Researcher: The binder covers a largely hydrophobic patch of helix and loop, edged with arginines, on a peptidase C39-like domain-containing protein from Actinomycetes.

Target: MASIRESWRYLTLSTLLSPLAPPTRAGDLARRLATDVLPERLAGRLPDTAHAASAHDARALGGTPARIGGARAVQRDATTCGSAALVHLAALGDPELVRWIEDGTAPASPRPEVPDVAGRVDLVASGMELTDPDRRFDAAQRVVKSATSRRAIGPVGWPEGLGTPPWTAARQARFPGVSYRVAPVDDRTARGAAVLAAVHAATTAGIPVPLYTSGDLGRGLRFAVPRHVVLALPQGTDDDAASGRSARPGAPSLTIYEPSRGLTHVVALADLLARTSPLKALGSWSHVVAALLPRPAA

Starting binder: DDDDFFKKLKDALKDDEAELEDAEDYEYFLEELAFMILMLGPILSPDEYDFLIDFFEKIVEKYLDVVDDDDDDDDDDR

Predicted starting complex, target first:
Amino acid sequence: MASIRESWRYLTLSTLLSPLAPPTRAGDLARRLATDVLPERLAGRLPDTAHAASAHDARALGGTPARIGGARAVQRDATTCGSAALVHLAALGDPELVRWIEDGTAPASPRPEVPDVAGRVDLVASGMELTDPDRRFDAAQRVVKSATSRRAIGPVGWPEGLGTPPWTAARQARFPGVSYRVAPVDDRTARGAAVLAAVHAATTAGIPVPLYTSGDLGRGLRFAVPRHVVLALPQGTDDDAASGRSARPGAPSLTIYEPSRGLTHVVALADLLARTSPLKALGSWSHVVAALLPRPAA
Amino acid sequence: DDDDFFKKLKDALKDDEAELEDAEDYEYFLEELAFMILMLGPILSPDEYDFLIDFFEKIVEKYLDVVDDDDDDDDDDR
């Protein structure tokens, strides 16, 4: 805290939050997920056998194309990685959203990601086409981008040219039975590692988790800026089919959807904790700097 | 870079500060404020950045008072 006044460019999440809230917010959320808040069924299986598919095999293949209702799940532009991840997250828990993306069939009830239902007629009227799955996925991203930019700080909107703020992404994140909460990550610390372990537990329980990625946190604040958003996918999806070897014993892993290229990658959890170099799974960034951790809906 | 943006931001932060009650409220607000400083920092002027840092430090002091009231601040139970 003493250095905040002197050099704002060298702040890190660990430095900024560490002396304020012992235990740290990250440690509290990880502990609550593992023991107190996330039910046993949501925490899922332990990583002793279920993660036999190796990150090596997925890395060698360069990732697997991600699809939602036939759409290539690619972010619309450089500012919509968070929006793409949130649409994907919602689709994983909502077959009617997938159907709307696939063929345009309206959901039985309004969805926040579908134009006109979310009160986004002005976005549709601005030339948005809804003629095929790729365009419907793009439109959903535009709706979500607008929703996560409005009222970001009280009544104040967030500049849309910036990436989606973690707290409005957590507000927008939609999956059955859960709500999401921001958990800062400094992967140089045991608390950051505990948050990533909680991410793994959530995905083992079948719950997807958005992750924010950035450069090297040890080099200061500007390298800690959340630069990109990816999505840790539920374990036990058939997206691991590229490996063909899910029965092998192995270290815990995540399957990560990366929206800039529309690919999924399998990554060993240890590789996220020991990174000094970029990963394709993180959008060519090197570190996770925040996770949106699930908890039971109120 | 809109002059109105930062003025509106300051007003909104002061309004949000007035709604803080318990330690958990402060912890959530501090976390959001930390990410706000991180993400807006590259586009803020030095004076605007210093305001956010000073505001953050003020909220820290209030948080610590709330936590200390739970532990050692007495009220002579009446």

Modeller: This minibinder has three helices, and the second lies across the patch. All structures and binding outcomes here are computed predictions, not measurements.

Researcher: Is binding lost with L to I at position 38?

Modeller: Yes, predicted binding declines. This second-helix side chain keeps the target's L13 and L221 and adds A224 and V225, but the binder moves, and its A34 leaves the target's L16. Branching near the backbone may fit less well.

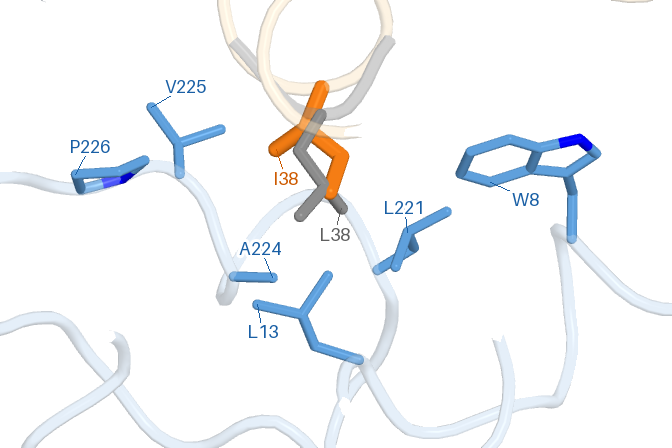
L to I at position 38, with the old side chain gray, the new one orange, and target residues including L13 and L221 blue. Each close-up shows one of several predicted models, with close polar atoms joined by dashes; the text counts only contacts that most of the models share.

Researcher: Take L to F at position 9, A to M at 12, E to D at 24 and Y to H at 63. Do they raise, lower or preserve binding?

Modeller: They lower it sharply in the prediction, leaving no reliable placement. The binder's first-helix L9 and A12 both meet the target's I153, so larger residues may crowd it, though no substitution is isolated.

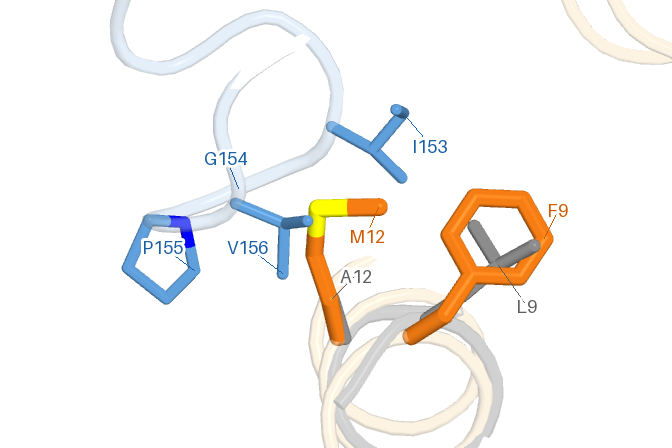
L to F at position 9 and A to M at 12, overlaid on the earlier pose near the target's I153.

Researcher: Does binding rise after E to I at position 31 and A to I at 34?

Modeller: Yes, predicted binding rises greatly, and both carry forward. Position 31 gives up a salt bridge with the target's R181 and sits against V182 and P184, a nonpolar surface that plausibly prefers isoleucine. Position 34 trades the target's L16 for L13, and the binder's I37 gains the target's W8.

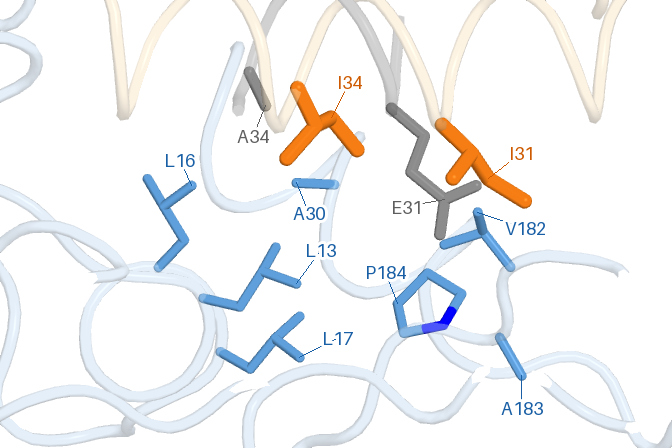
E to I at position 31 and A to I at 34, with the target's L13, V182 and P184.

Researcher: Consider M to R at position 39, D to Y at 50, I to L at 53 and Y to Q at 63. Does this mutant retain, exceed or fall short of the best design so far?

Modeller: It is predicted to fall far short. The binder's M39 lay against the target's W158, P165 and P226. Arginine hydrogen-bonds to the target's L162 backbone but approaches R227, which may repel it. The binder also shifts, and its third helix loses a salt bridge with the target's R5 and a contact with W8, so the cause may be shared.

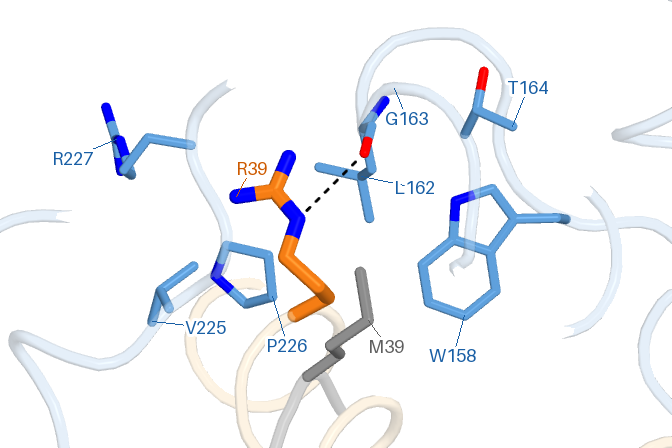
M to R at position 39, with the target's W158, L162 and R227.

Researcher: Does V to T at position 60 hurt or help?

Modeller: It helps predicted binding and is kept. Valine made no lasting contact from the third helix, whereas threonine meets the target's P19, although the binder's D50 loses its salt bridge with the target's R5. A small polar residue may suit this edge.

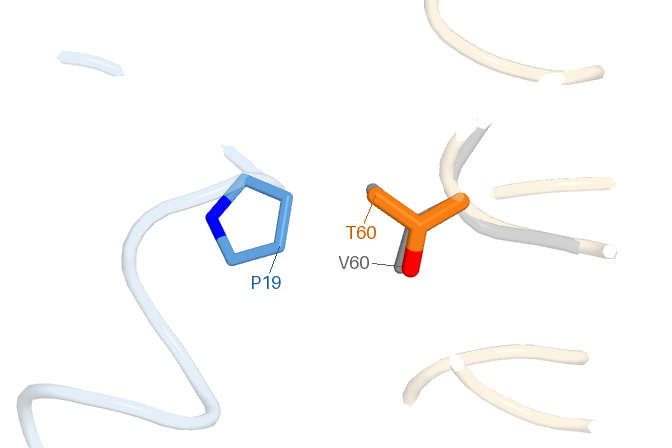
V to T at position 60 beside the target's P19, with the old binder overlaid on the new pose.

Researcher: Against the best design so far, is P to D at position 42 tighter or looser?

Modeller: Looser, as modelled. Neither residue holds a target contact. The binder's I31 loses the target's L20, but the contacts offer no direct explanation.

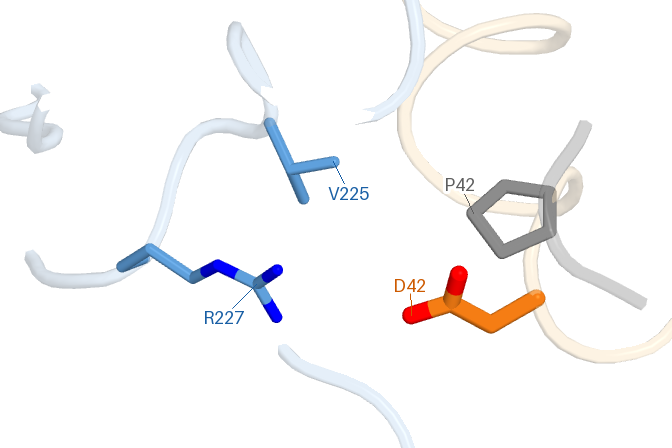
P to D at position 42, with the target's V225 and R227.

Researcher: Is binding lost with Y to W at position 28, E to L at 32, F to E at 35 and L to M at 38?

Modeller: Yes, predicted binding falls steeply, with no credible pose. The binder's F35 fills a pocket lined by the target's P166, W167, V182, P184, P226 and A290. Burying a charge there is probably costly, though the other substitutions may contribute.

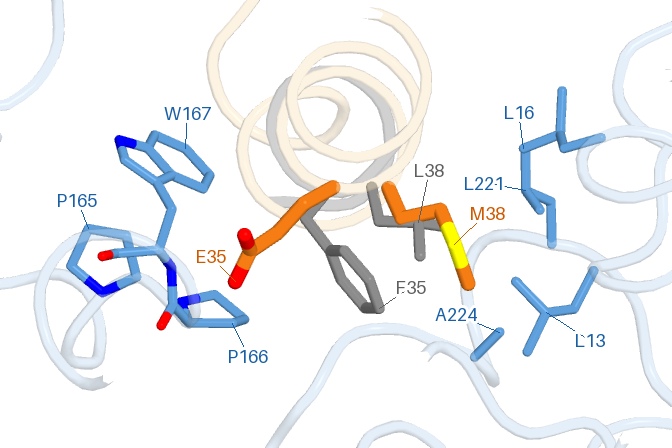
F to E at position 35 and L to M at 38, overlaid on the earlier pose near the target's W167 and L221.

Researcher: Do A to V at position 12 and F to L at 35 raise, lower or preserve binding?

Modeller: They lower predicted binding greatly, and the placement becomes uncertain. Leucine may underfill the phenylalanine pocket, or valine may crowd the target's I153.

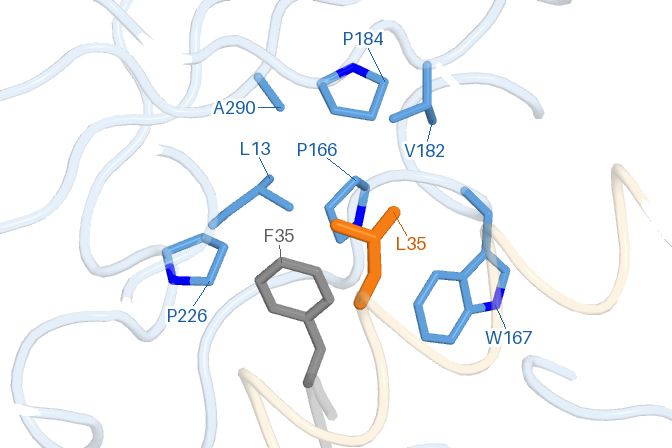
F to L at position 35, among the target's P166, W167, P184 and P226.

Researcher: Does binding rise after E to N at position 24 and F to I at 56?

Modeller: No, predicted binding stays about flat, and neither is kept. The binder's E24 and Y28 lose their polar links to the target's R295, and position 56 leaves the target's L16. Those contacts seem dispensable here.

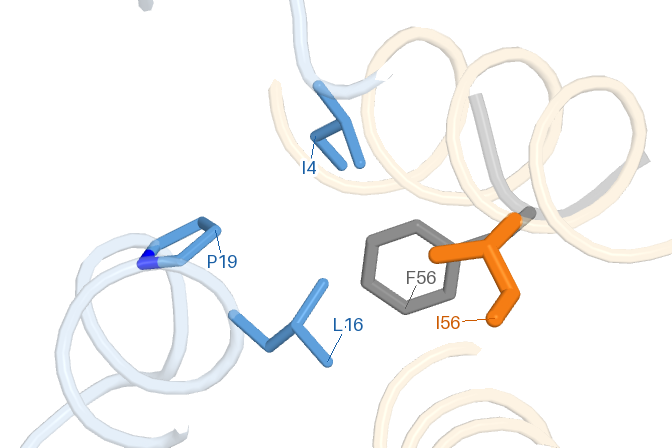
F to I at position 56, with the target's I4, L16 and P19.

Researcher: With L to I at position 13, L to H at 38, M to K at 39 and I to L at 43, does the mutant retain, exceed or fall short of the best design so far?

Modeller: It falls far short in the prediction, without a dependable pose. Histidine and lysine replace nonpolar residues facing the target's L221 and W158, respectively, which is a likely but unisolated cause.

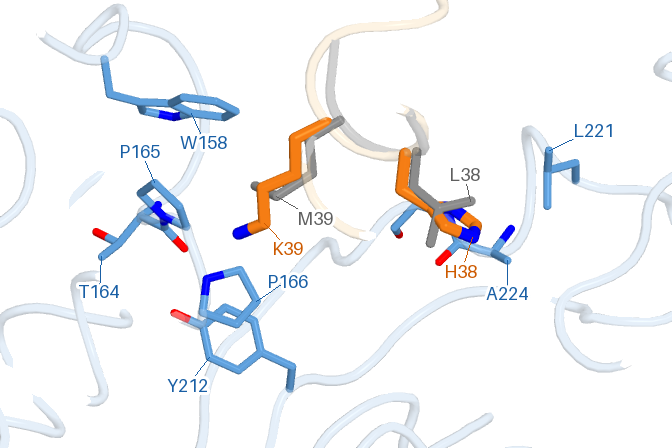
L to H at position 38 and M to K at 39, overlaid on the earlier pose near the target's W158 and L221.

Researcher: Does M to D at position 39 hurt or help?

Modeller: It hurts predicted binding severely, and no pose is trustworthy. Methionine reaches the target's W158, G163, P165 and P226, whereas aspartate is short and charged. With the arginine and lysine mutants, this suggests that the site disfavors either charge.

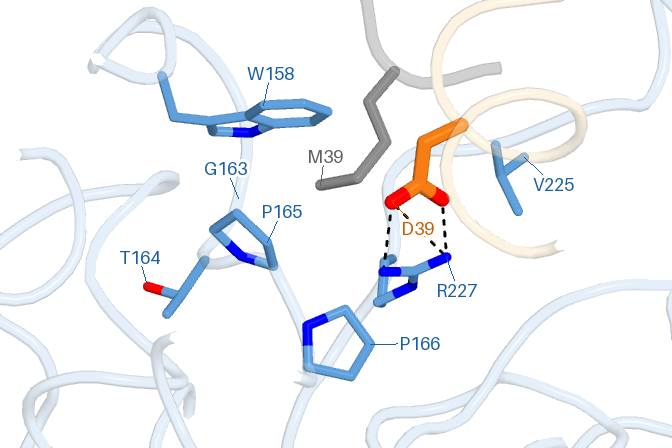
M to D at position 39, with the target's W158, G163 and P165.

Researcher: Is E to L at position 32 tighter or looser than the best design so far?

Modeller: Much looser, by prediction, with no convincing placement. Glutamate lies against the target's W167. Leucine's branched shape may fit that ring poorly, though the contacts cannot confirm it.

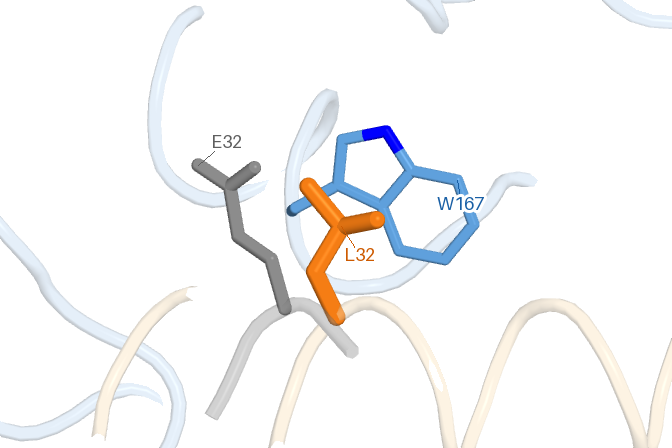
E to L at position 32, beside the target's W167.

Researcher: Is binding lost with I to A at position 34?

Modeller: No, predicted binding is roughly preserved, and isoleucine stays. It now touches the target's L16 and L17, while alanine keeps only L17. This suggests that the binder's I31 supplied most of the earlier paired gain.

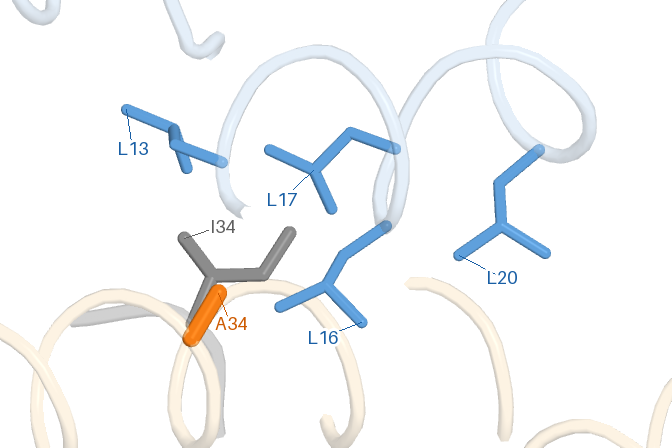
I to A at position 34, with the target's L16 and L17.

Researcher: Do A to R at position 12, I to V at 31, L to F at 40 and F to Y at 56 raise, lower or preserve binding?

Modeller: They lower it markedly in the model, which finds no secure pose. Arginine may crowd the target's I153, valine may reach less of L20, V182 and P184, and phenylalanine may jostle W158. These effects cannot be separated.

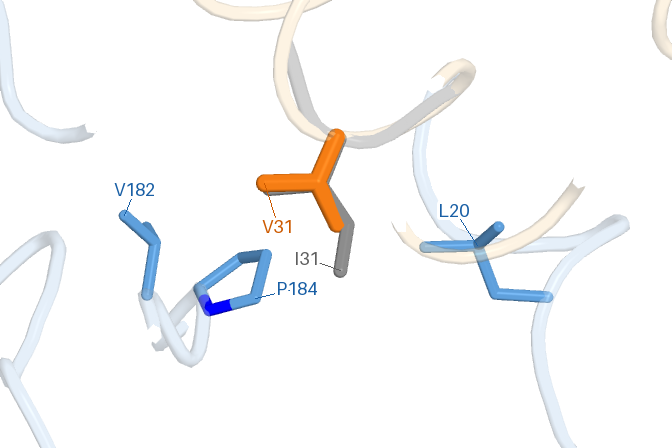
I to V at position 31, overlaid on the earlier pose near the target's L20, V182 and P184.

Researcher: Does binding rise after L to K at position 30?

Modeller: No, predicted binding is about level, and leucine stays. It rests against the target's L20, while lysine only grazes P19 and L20, so this position appears tolerant.

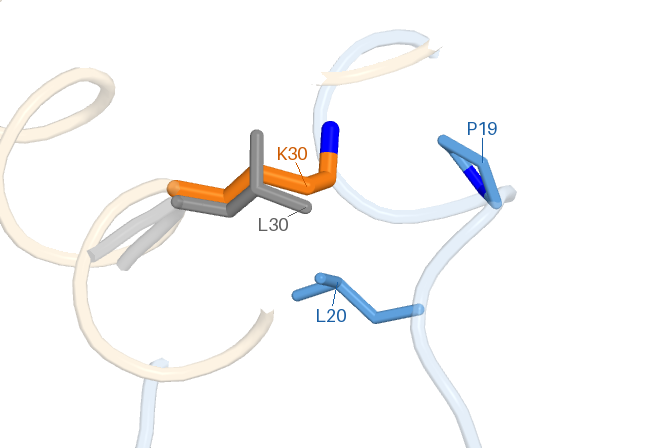
L to K at position 30, with the target's P19 and L20.

Researcher: Take Y to D at position 28, E to M at 32, P to D at 42 and F to Y at 56. Does this mutant retain, exceed or fall short of the best design so far?

Modeller: It is predicted to exceed it, and all are kept. The binder's D28 trades a hydrogen bond with the target's R295 for a salt bridge with R181, which the binder's E27 also gains. Methionine, unbranched like glutamate, stays against the target's W167. Tyrosine keeps the target's L16, hydrogen-bonds to its backbone and adds W8. Aspartate at 42, unfavorable alone, still makes no lasting contact. No single substitution can take the credit.

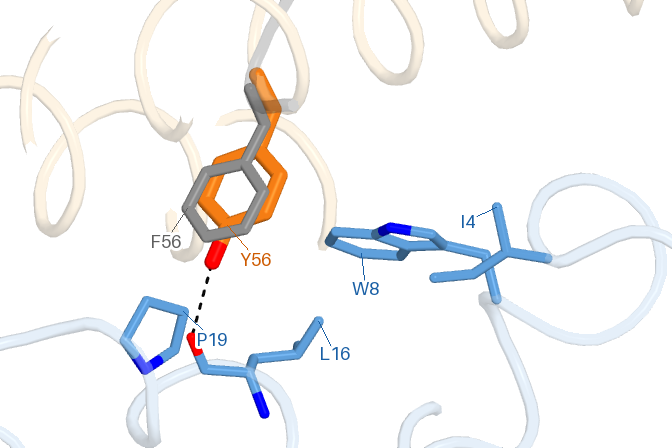
F to Y at position 56, with the target's W8 and L16.

Researcher: Do L to Y at position 9, L to V at 13, E to Y at 27 and Y to I at 56 hurt or help?

Modeller: They hurt predicted binding greatly. Tyrosine at 9 gains a hydrogen bond to the target's G157 backbone, but the binder moves. Position 13 scarcely reaches the target's I153, 27 loses its R181 salt bridge, and 56 leaves W8 and L16. The losses may add up.

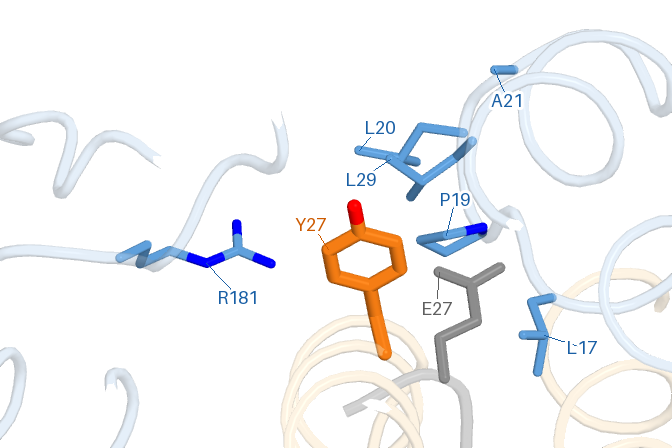
E to Y at position 27, with the target's L17 and R181.

Researcher: Which design is best overall, and what does this target want?

Modeller: The best carries D28, I31, M32, I34, D42, Y56 and T60. It is predicted to bind far better than the start, with a confidently modelled interface.

Final binder: DDDDFFKKLKDALKDDEAELEDAEDYEDFLIMLIFMILMLGDILSPDEYDFLIDFYEKITEKYLDVVDDDDDDDDDDR

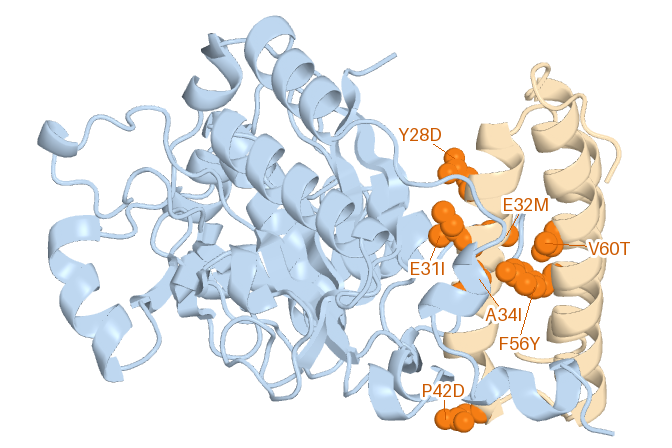
The final complex, with the target pale blue, the binder pale orange and the substituted side chains as orange spheres.

Modeller: The predictions favor a nonpolar core on the binder's second helix: isoleucine at 31 against the target's V182 and P184, phenylalanine at 35 in the W167 pocket, leucine at 38 by L221 and methionine at 39 by W158. The binder's L9, A12 and L13 cover the target's I153.

Around that core, the favored design has acidic residues at 24, 27 and 28 facing the target's R181, tyrosine at 56 by W8 and L16, and threonine at 60 by P19. Binder positions 30 and 34 look forgiving. The predictions argue against charge at 39, leucine at 32 and isoleucine at 38 and, less certainly, against replacing the binder's F35 or enlarging its A12.